# Reading a nanobody interface on a C40 family peptidase

The starting design is a 114-residue nanobody modelled against a C40 family peptidase from Bacillota, with its CDRs gathered around one target helix and the neighbouring strands and loops. None of these binders has been made or assayed, so every structure and binding effect here is a prediction.

Target sequence (possibly one domain of the protein): MGVPYVWGGTAPDGWDCSGYTQYVMKENGITIPRTAVEQYNTGTAVNKTDLKAGDLVFFTTYKPGASHVGFYMGDGKFIHASSAAKEVTINSLSEDYYTQHYIGARRYIQ

Starting nanobody: QVQLQESGGGLVQAGGSLRLSCAASGSLYIFFRSGWYRQAPGKQREFVAISRILGDEIAGSVKGRFTISRDNAKNTVYLQMNSLEPEDTAVYYCNVAVFGFQYWGQGTQVTVSA

Structure prediction before any mutation:
Amino acid sequence: MGVPYVWGGTAPDGWDCSGYTQYVMKENGITIPRTAVEQYNTGTAVNKTDLKAGDLVFFTTYKPGASHVGFYMGDGKFIHASSAAKEVTINSLSEDYYTQHYIGARRYIQ
Amino acid sequence: QVQLQESGGGLVQAGGSLRLSCAASGSLYIFFRSGWYRQAPGKQREFVAISRILGDEIAGSVKGRFTISRDNAKNTVYLQMNSLEPEDTAVYYCNVAVFGFQYWGQGTQVTVSA
């Protein structure tokens, strides 16, 4: 079962992956760019071995470069929004797909 | 899943103090946003205090008397309530937002007698 869509109640039209991360950061007083590419280019780079909960994790999916983003949750897991499914869900960085498509991480919360 | 357990409520005389605790279960040790709300009989639930990564916010009606804090080692958020008044009588609810998900405790009763 995917994670229920209940947070905030007034999410922007068509939640995509980077819209979700921007919304959560805004709820915590942190401004980050709207697009996954800019989120990848702006934050402080973090090695995969140094990940902390709240770090943004980035993947190459439907096009080259940072085309997908989520939040690292700890314990090898991340949370992210699928715009196609309009659903926030949890996956593991150890899943073959996400291991193969991982491109890096960025930290906005010191 | 995050499960919340409030404690620390009870009966106290006006002018007294109470410290509410909200312990979160699970493996998450970082709260992105945590807070306290209260609901008096016949009234809507109202904001009391919020702790965020970049700052805290306290409702004007309790500013200077209540403070919010956290203990990340215990995965717990606290509401210190000083100089309690009968008007503070309510059920106090812990609220935590983690990655956009909100979780609520069952509430703890605070009763302030004259």
């Amino acid at each position: 079962m995917g994670v229920p869509y209940v947070w905030g109640g007034t999410a922007p039209d068509g939640w995509d992956c980077s819209g979700y991360t921007q919304y959560v950061m805004k709820e915590n007083g942190i401004t980050i760019p709207r697009t996954a590419v800019e989120q990848y280019n702006t934050g402080t780079a973090v090695n995969k071995t140094d990940l902390k909960a709240g770090d943004l994790v980035f993947f190459t999916t439907y096009k080259p470069g940072a085309s997908h983003v989520g939040f690292y949750m700890g314990d090898g897991k991340f949370i992210h929004a699928s715009s196609a499914a309009k659903e926030v869900t949890i996956n593991s960085l150890s899943e073959d797909y996400y291991t193969q498509h991982y491109i890096g991480a960025r930290r906005y919360i010191q | 899943q995050v499960q919340l357990q409030e404690s620390g409520g009870g009966l106290v005389q006006a002018g007294g103090s109470l410290r509410l605790s909200c312990a979160a279960s699970g493996s998450l040790y970082i709260f992105f946003r945590s807070g306290w709300y209260r609901q008096a009989p016949g009234k809507q639930r109202e904001f009391v205090a919020i702790s965020r990564i970049l700052g805290d916010e306290i409702a004007g009606s309790v500013k200077g008397r209540f403070t919010i804090s956290r203990d990340n080692a215990k995965n717990t958020v606290y509401l210190q309530m000083n100089s309690l008044e009968p008007e503070d009588t309510a059920v106090y609810y812990c609220n935590v937002a983690v990655f956009g998900f909100q979780y609520w405790g069952q509430g703890t009763q605070v009763t302030v007698s004259a």

Numbering runs sequentially along each chain, with no antibody scheme applied.

In CDR3, the binder's Phe99 lies against the target's Gly54, Phe71, Met73 and Ile79, with a backbone hydrogen bond to Tyr20. Its neighbour Phe101 covers the target's Val3, Pro4, Trp7, Ile79 and Val88. In CDR2, Ile53 and Leu54 sit where the helix runs into a loop, at the target's Asn28, Gly29 and Ile30. From CDR1, Phe32 rests on the target's Asn28 and Ile109, Arg33 forms a salt bridge with Glu27, and Ser27 hydrogen-bonds to Asp75.

Each round mutates the best design so far, called the reference, and is compared with it.

## CDR3 and the hydrophobic strands

Round 1 is F99V/Q102K, and the variant is predicted to associate less readily than the reference. The model can no longer place it reliably, so there are no new contacts to read. Valine probably reaches less of the target's Phe71, Met73 and Ile79 than Phe99 does. The binder's Gln102 only grazes the target's Gly8, but the added lysine could share the blame.

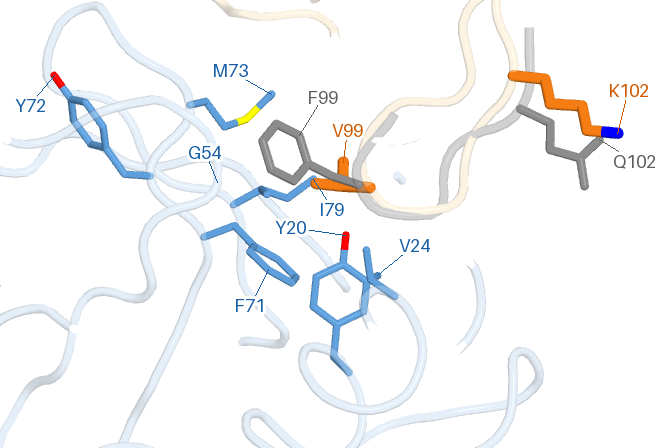
F99V/Q102K near the target's Tyr20, Phe71, Met73 and Ile79, with old side chains in gray, new ones in orange and target residues in blue. These views use one predicted model apiece and draw its polar contacts as dashes; some don't hold up in repeat predictions, and the text doesn't count them.

Round 2 sets G100M against the reference, and the variant is expected to bind more weakly. The binder's Gly100, between the CDR3 phenylalanines, just brushes the target's Trp7 and Val24. With methionine, the binding position becomes uncertain. There may be no room for a long side chain, or the loop may need a backbone shape that glycine adopts easily.

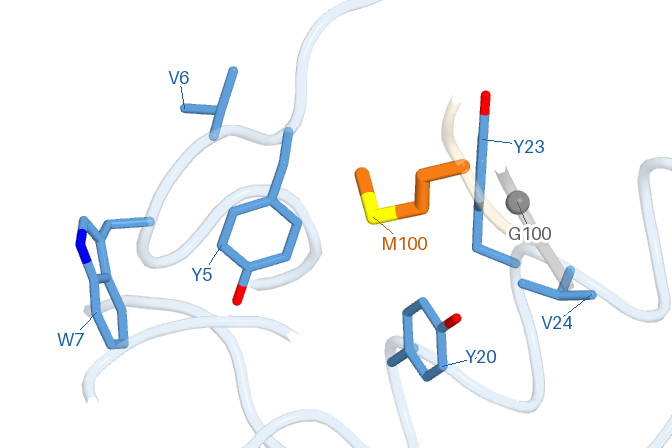
G100M beside the target's Trp7, Tyr20, Tyr23 and Val24.

Make S27R/F99L, as round 3 does, and predicted recognition of the target deteriorates. The mutations replace the serine that hydrogen-bonds to the target's Asp75 and the ring lying on its strands. Arginine near an aspartate sounds reasonable, and leucine is still hydrophobic, but no dependable complex emerges. Either mutation could be responsible.

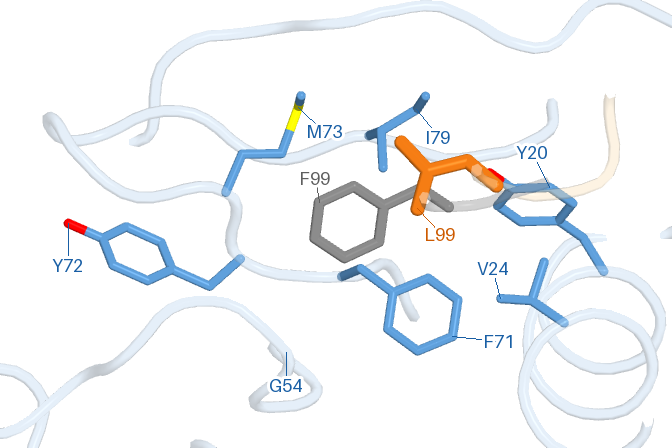
F99L among the target's Tyr20, Val24, Phe71, Met73 and Ile79.

## The helix end and the nearby CDR1 contacts

Round 4 tries L54H in CDR2, which is beneficial for predicted binding. His54 keeps leucine's contacts with the target's Gly29 and Ile30 and adds a hydrogen bond between its backbone and that of Asn28.

Contacts shift elsewhere too. The binder's Tyr29 gains the target's Met73, and Phe31 gains Met25 and Asn28, while Phe32 lets go of Asn28 and Ile109, and Phe99 of Gly54. Since the new bond does not use the histidine ring, I suspect the benefit comes from how the loops settle. L54H joins the reference.

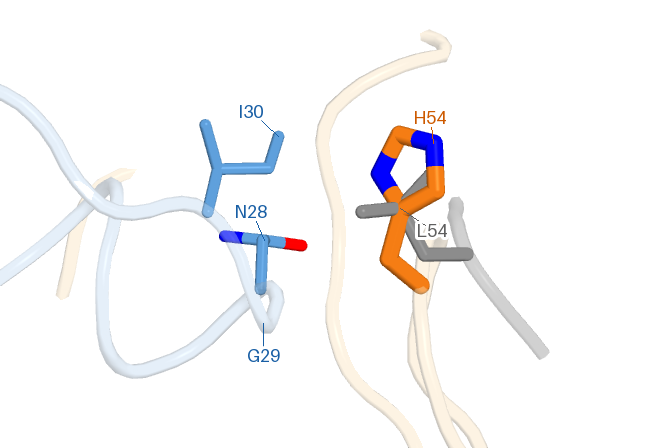
L54H next to the target's Asn28, Gly29 and Ile30.

Round 5 is Y29L in CDR1, and honestly, the prediction looks like a wash. The binder's Tyr29 leans on the target's Met73, whereas leucine finds no lasting partner. That contact apparently contributes little, and tyrosine stays.

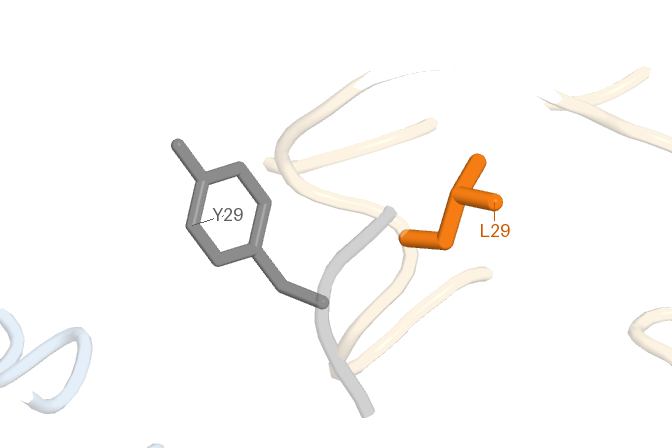
Y29L with the old binder laid onto the new pose, where no target residue is close enough to be drawn.

In round 6, the I53V variant is modelled as associating about as readily as the reference. Both side chains at this CDR2 position touch the target's Asn28, and the binder's Phe101 picks up Tyr5. The carbon lost from isoleucine seems dispensable, but removing it brings no advantage, so the mutation is not kept.

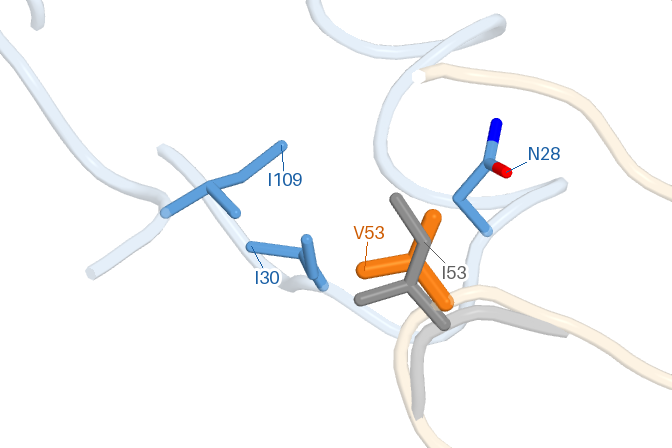
I53V with the target's Asn28, Ile30 and Ile109.

So how does Y29I/I53V, round 7, compare with the reference? They are predicted to bind about the same. Like leucine, isoleucine at binder position 29 drops the contact with the target's Met73. Val53 touches the target's Ile30 as well as Asn28. Both positions appear to tolerate these modest trims, and the reference is unchanged.

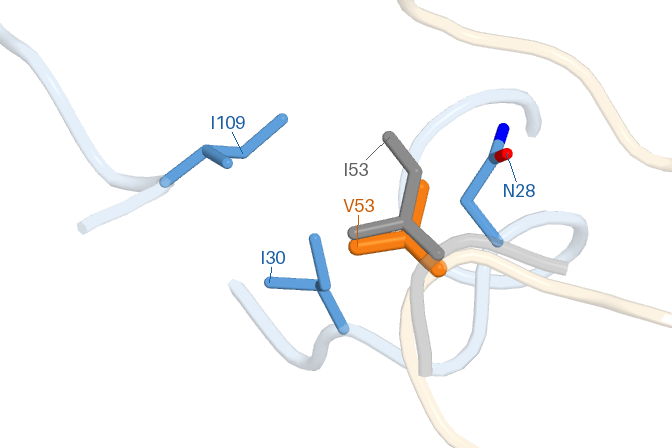
I53V from the Y29I/I53V variant, near the target's Asn28, Ile30 and Ile109.

## Across CDR3 and CDR2

Round 8 makes F99M alone, and recognition of the target is expected to deteriorate. Where Phe99 lies on the target's Phe71, Met73 and Ile79, methionine leaves the binder without a well-defined placement. This isolates position 99 and suggests that hydrophobicity is not enough. A flat, rigid ring probably fits here in a way that a flexible chain cannot.

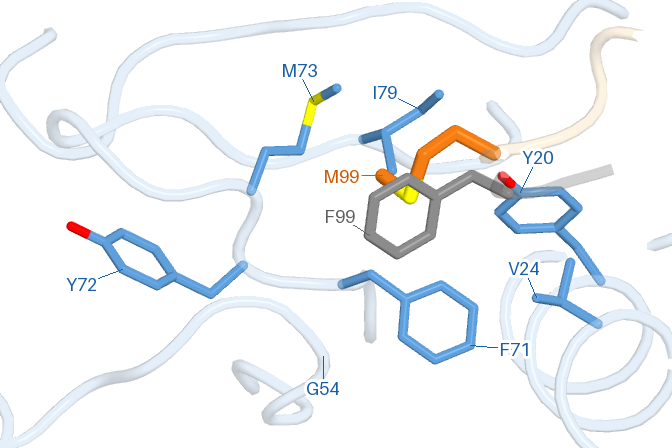
F99M laid onto the earlier design's pose, by the target's Tyr20, Phe71, Met73 and Ile79.

Round 9 brings H54V/D56T to CDR2, and for modelled binding it is beneficial. Val54 keeps the backbone bond to the target's Asn28 and the contacts with Gly29 and Ile30, so histidine is not required for them. Neither Asp56 nor Thr56 engages the target consistently.

The contacts don't explain the gain. Valine might steady the loop, or removing a negative charge might help on a face that includes the target's Glu27, but the effects cannot be separated. Both mutations are carried forward.

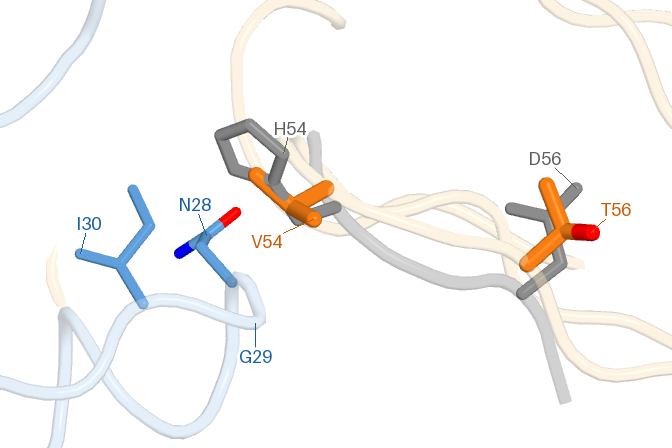
H54V/D56T near the target's Asn28, Gly29 and Ile30.

Round 10 applies G100M to this updated reference, and the prediction looks like a big step backward. Glycine's light touch on the target's Trp7 and Val24 again gives way to an unresolved binding position. With the same result in two backgrounds, crowding or loop strain looks plausible. A residue can matter while making hardly any contact.

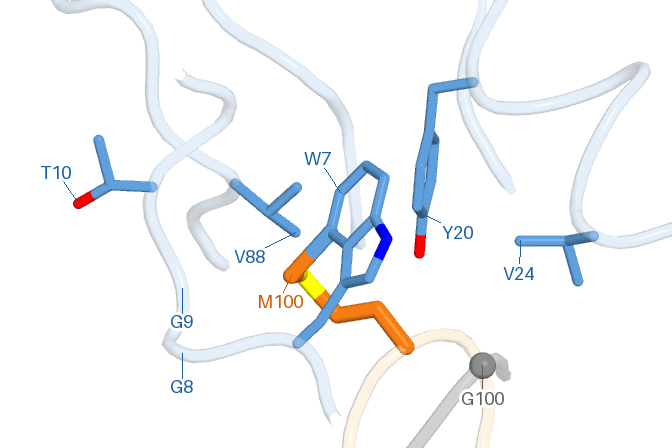
G100M with the target's Trp7, Gly8, Tyr20, Val24 and Val88.

The F32L/F101P variant of round 11 is predicted to associate far less readily than the reference. In the current reference, Phe32 rests against the target's Asn28, and Phe101 against Val6 and Val88. Leu32 only skims Val24 and Asn28, and Pro101 only skims Val6. In CDR2, Arg52 also loses its side contact with the target's Glu27, and Val54 its contact with Gly29.

Both mutations remove aromatic surface, and proline also restricts the backbone. Either could unsettle the wider interface.

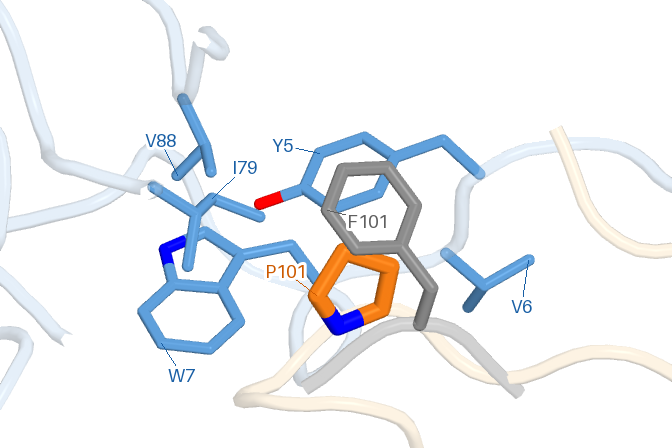
F101P near the target's Tyr5, Val6, Trp7, Ile79 and Val88.

Round 12 compares I30G/I53L with the reference, and the variant is expected to bind more tightly. Binder position 30, in CDR1, has no persistent target contact with either residue. Leu53 stays against the target's Asn28 and gives up isoleucine's contact with Ile109, but gains a backbone-to-backbone hydrogen bond with Asn28.

Leucine branches farther from the main chain than isoleucine or valine, which may let that bond form. Glycine could also be relaxing CDR1, so neither gets sole credit. Both enter the reference.

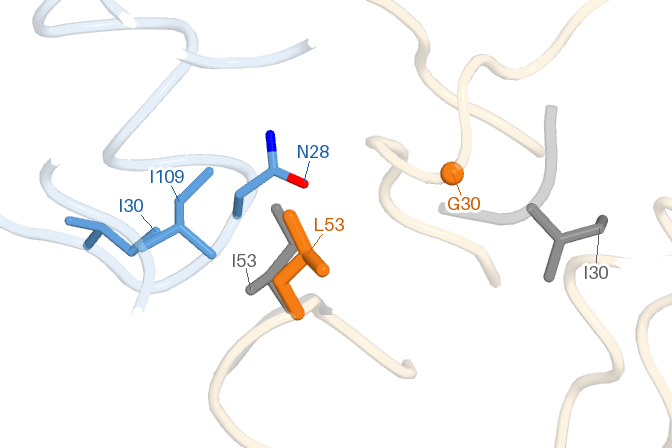
I30G/I53L with the target's Asn28, Ile30 and Ile109.

## Around the target's Glu27 and the aromatic patches

With R52D in round 13, computed recognition deteriorates. The binder's Arg52 stretches along the target's Glu27, Asn28 and Gly29 and hydrogen-bonds to the Glu27 backbone. Aspartate retains only the Asn28 contact. Leu53 gains the target's Ile30, but Val54 loses its backbone bond to Asn28.

Carbonyls exposed at the end of a helix suit a positive hydrogen-bond donor. An acid cannot fill that role and is probably repelled by Glu27 as well. Arginine stays.

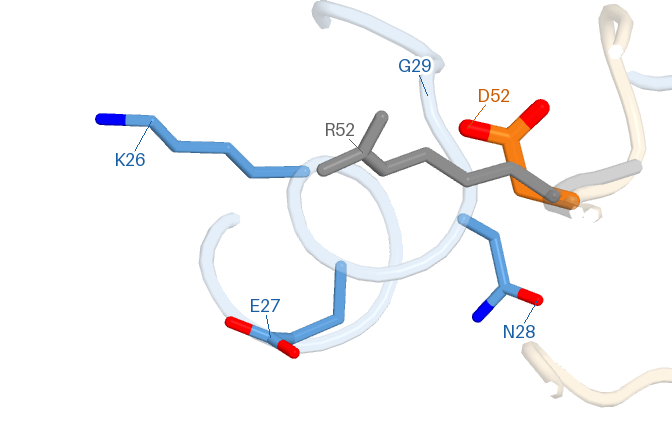
R52D beside the target's Lys26, Glu27, Asn28 and Gly29.

Round 14 tests F31L/F99Y, which is harmful to predicted binding. The binder's Phe31 bridges helix and strands, touching the target's Val24, Met25, Asn28, Gly54, Phe71 and Ile109. Leucine keeps only Asn28, Phe71 and Ile109.

Tyr99 preserves phenylalanine's contacts, including the backbone bond to the target's Tyr20, which fits the idea that this spot takes a ring. The visible loss is at position 31, although the tyrosine hydroxyl may carry its own cost on a hydrophobic surface.

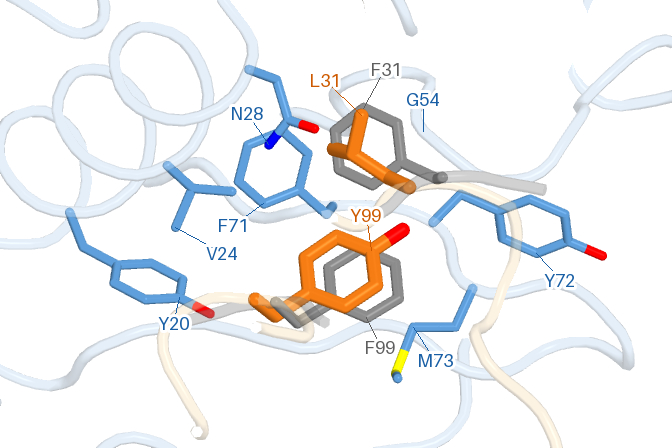
F31L/F99Y among the target's Tyr20, Val24, Asn28, Phe71 and Met73.

Round 15 is F32Q/F101W, and frankly, the modelled result is a large step backward. Gln32 grazes the target's Asn28, just as Phe32 does in this reference. Trp101 trades phenylalanine's contacts with the target's Val3 and Val88 for Pro4, Tyr5 and Ile90.

The larger ring may not fit the same spot. Like proline, it loses Val88. However, both variants also replace Phe32, which could be supporting the binder's own loops, so the cause remains open.

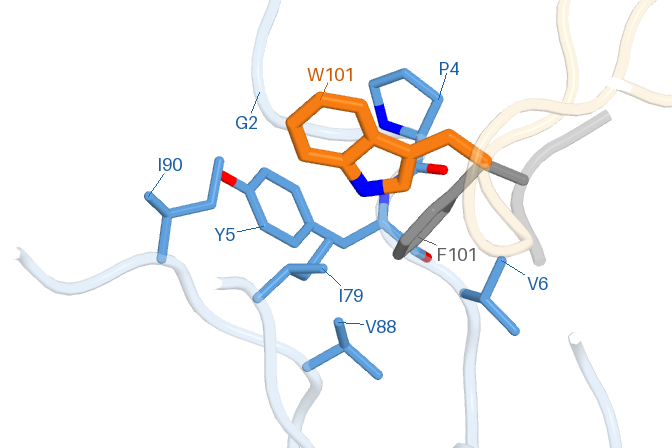
F101W near the target's Pro4, Tyr5, Val88 and Ile90.

In round 16, R52E/Q102R is predicted to associate much less readily than the reference. Arg102 looks useful locally, replacing glutamine's faint contact with the target's Glu27 with a salt bridge and hydrogen-bonding to Tyr23. The binder's Phe101 also gains the target's Val6.

But Glu52, like aspartate, holds only the target's Asn28, and Val54 again loses its backbone bond. The binder's Arg33 also loses its salt bridge to Glu27. An acid at position 52 probably disturbs the helix end, while Arg102 may simply displace Arg33.

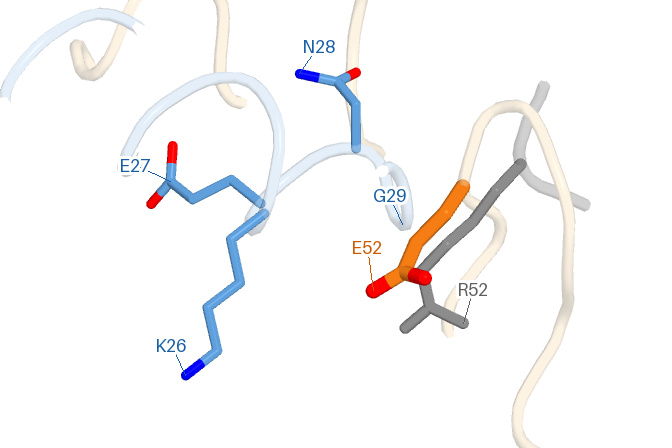
R52E beside the target's Lys26, Glu27, Asn28 and Gly29.

Round 17 puts A97R up against the reference, and the variant is predicted to bind more tightly. Ala97, at the base of CDR3, hardly reaches the target's Glu27. Arginine lies along that glutamate and forms a salt bridge with it, so length and charge probably both help. The gain belongs to this single mutation, which is kept.

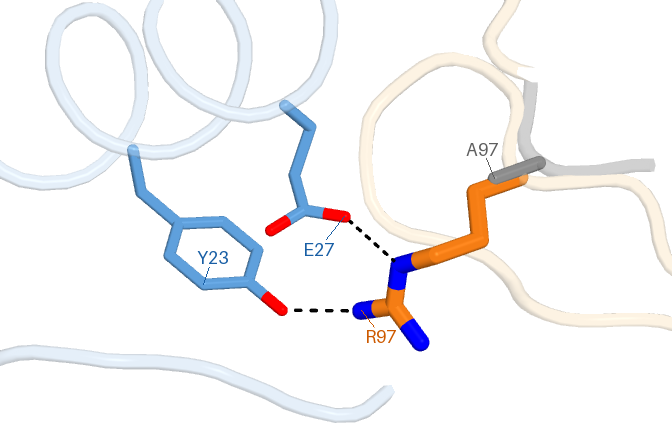
A97R with the target's Tyr23 and Glu27.

## What this target wants from a binder

The best design overall carries I30G/I53L/L54V/D56T/A97R. It is predicted to bind far better than the start, with a confidently modelled interface.

Final nanobody: QVQLQESGGGLVQAGGSLRLSCAASGSLYGFFRSGWYRQAPGKQREFVAISRLVGTEIAGSVKGRFTISRDNAKNTVYLQMNSLEPEDTAVYYCNVRVFGFQYWGQGTQVTVSA

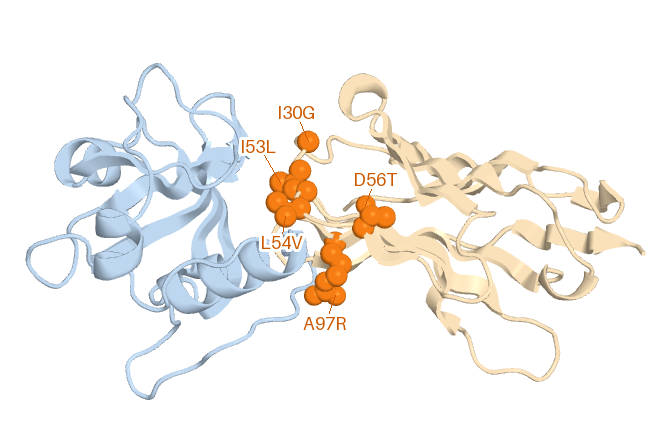
The whole final complex, with the target in pale blue, the binder in pale orange and side chains that differ from the start as orange spheres.

The predictions favor aromatic rings on the target's hydrophobic surface. The binder's Phe99 covers Phe71, Met73 and Ile79, Phe31 spans the helix and strands, and Phe101 meets Val3, Pro4 and Val88. The evidence is cleanest for Phe99, since positions 31 and 101 change only alongside other mutations. The same caveat applies to keeping Phe32, which ends with a backbone hydrogen bond to the target's Asn28.

At the helix end, they favor positive charge and backbone pairing. The binder's Arg52 and Arg97 lie against the target's Glu27, with Arg97 making the salt bridge and Arg33 also in contact. Leu53 and Val54 offer their backbones to the target's Asn28. Binder position 29 is more forgiving, accepting leucine or isoleucine.

The predictions argue against an acid at binder position 52, a non-aromatic residue at 99 and a bulky replacement such as methionine for Gly100. They also favor adding a new salt bridge only where the backbone bonds at the helix end survive.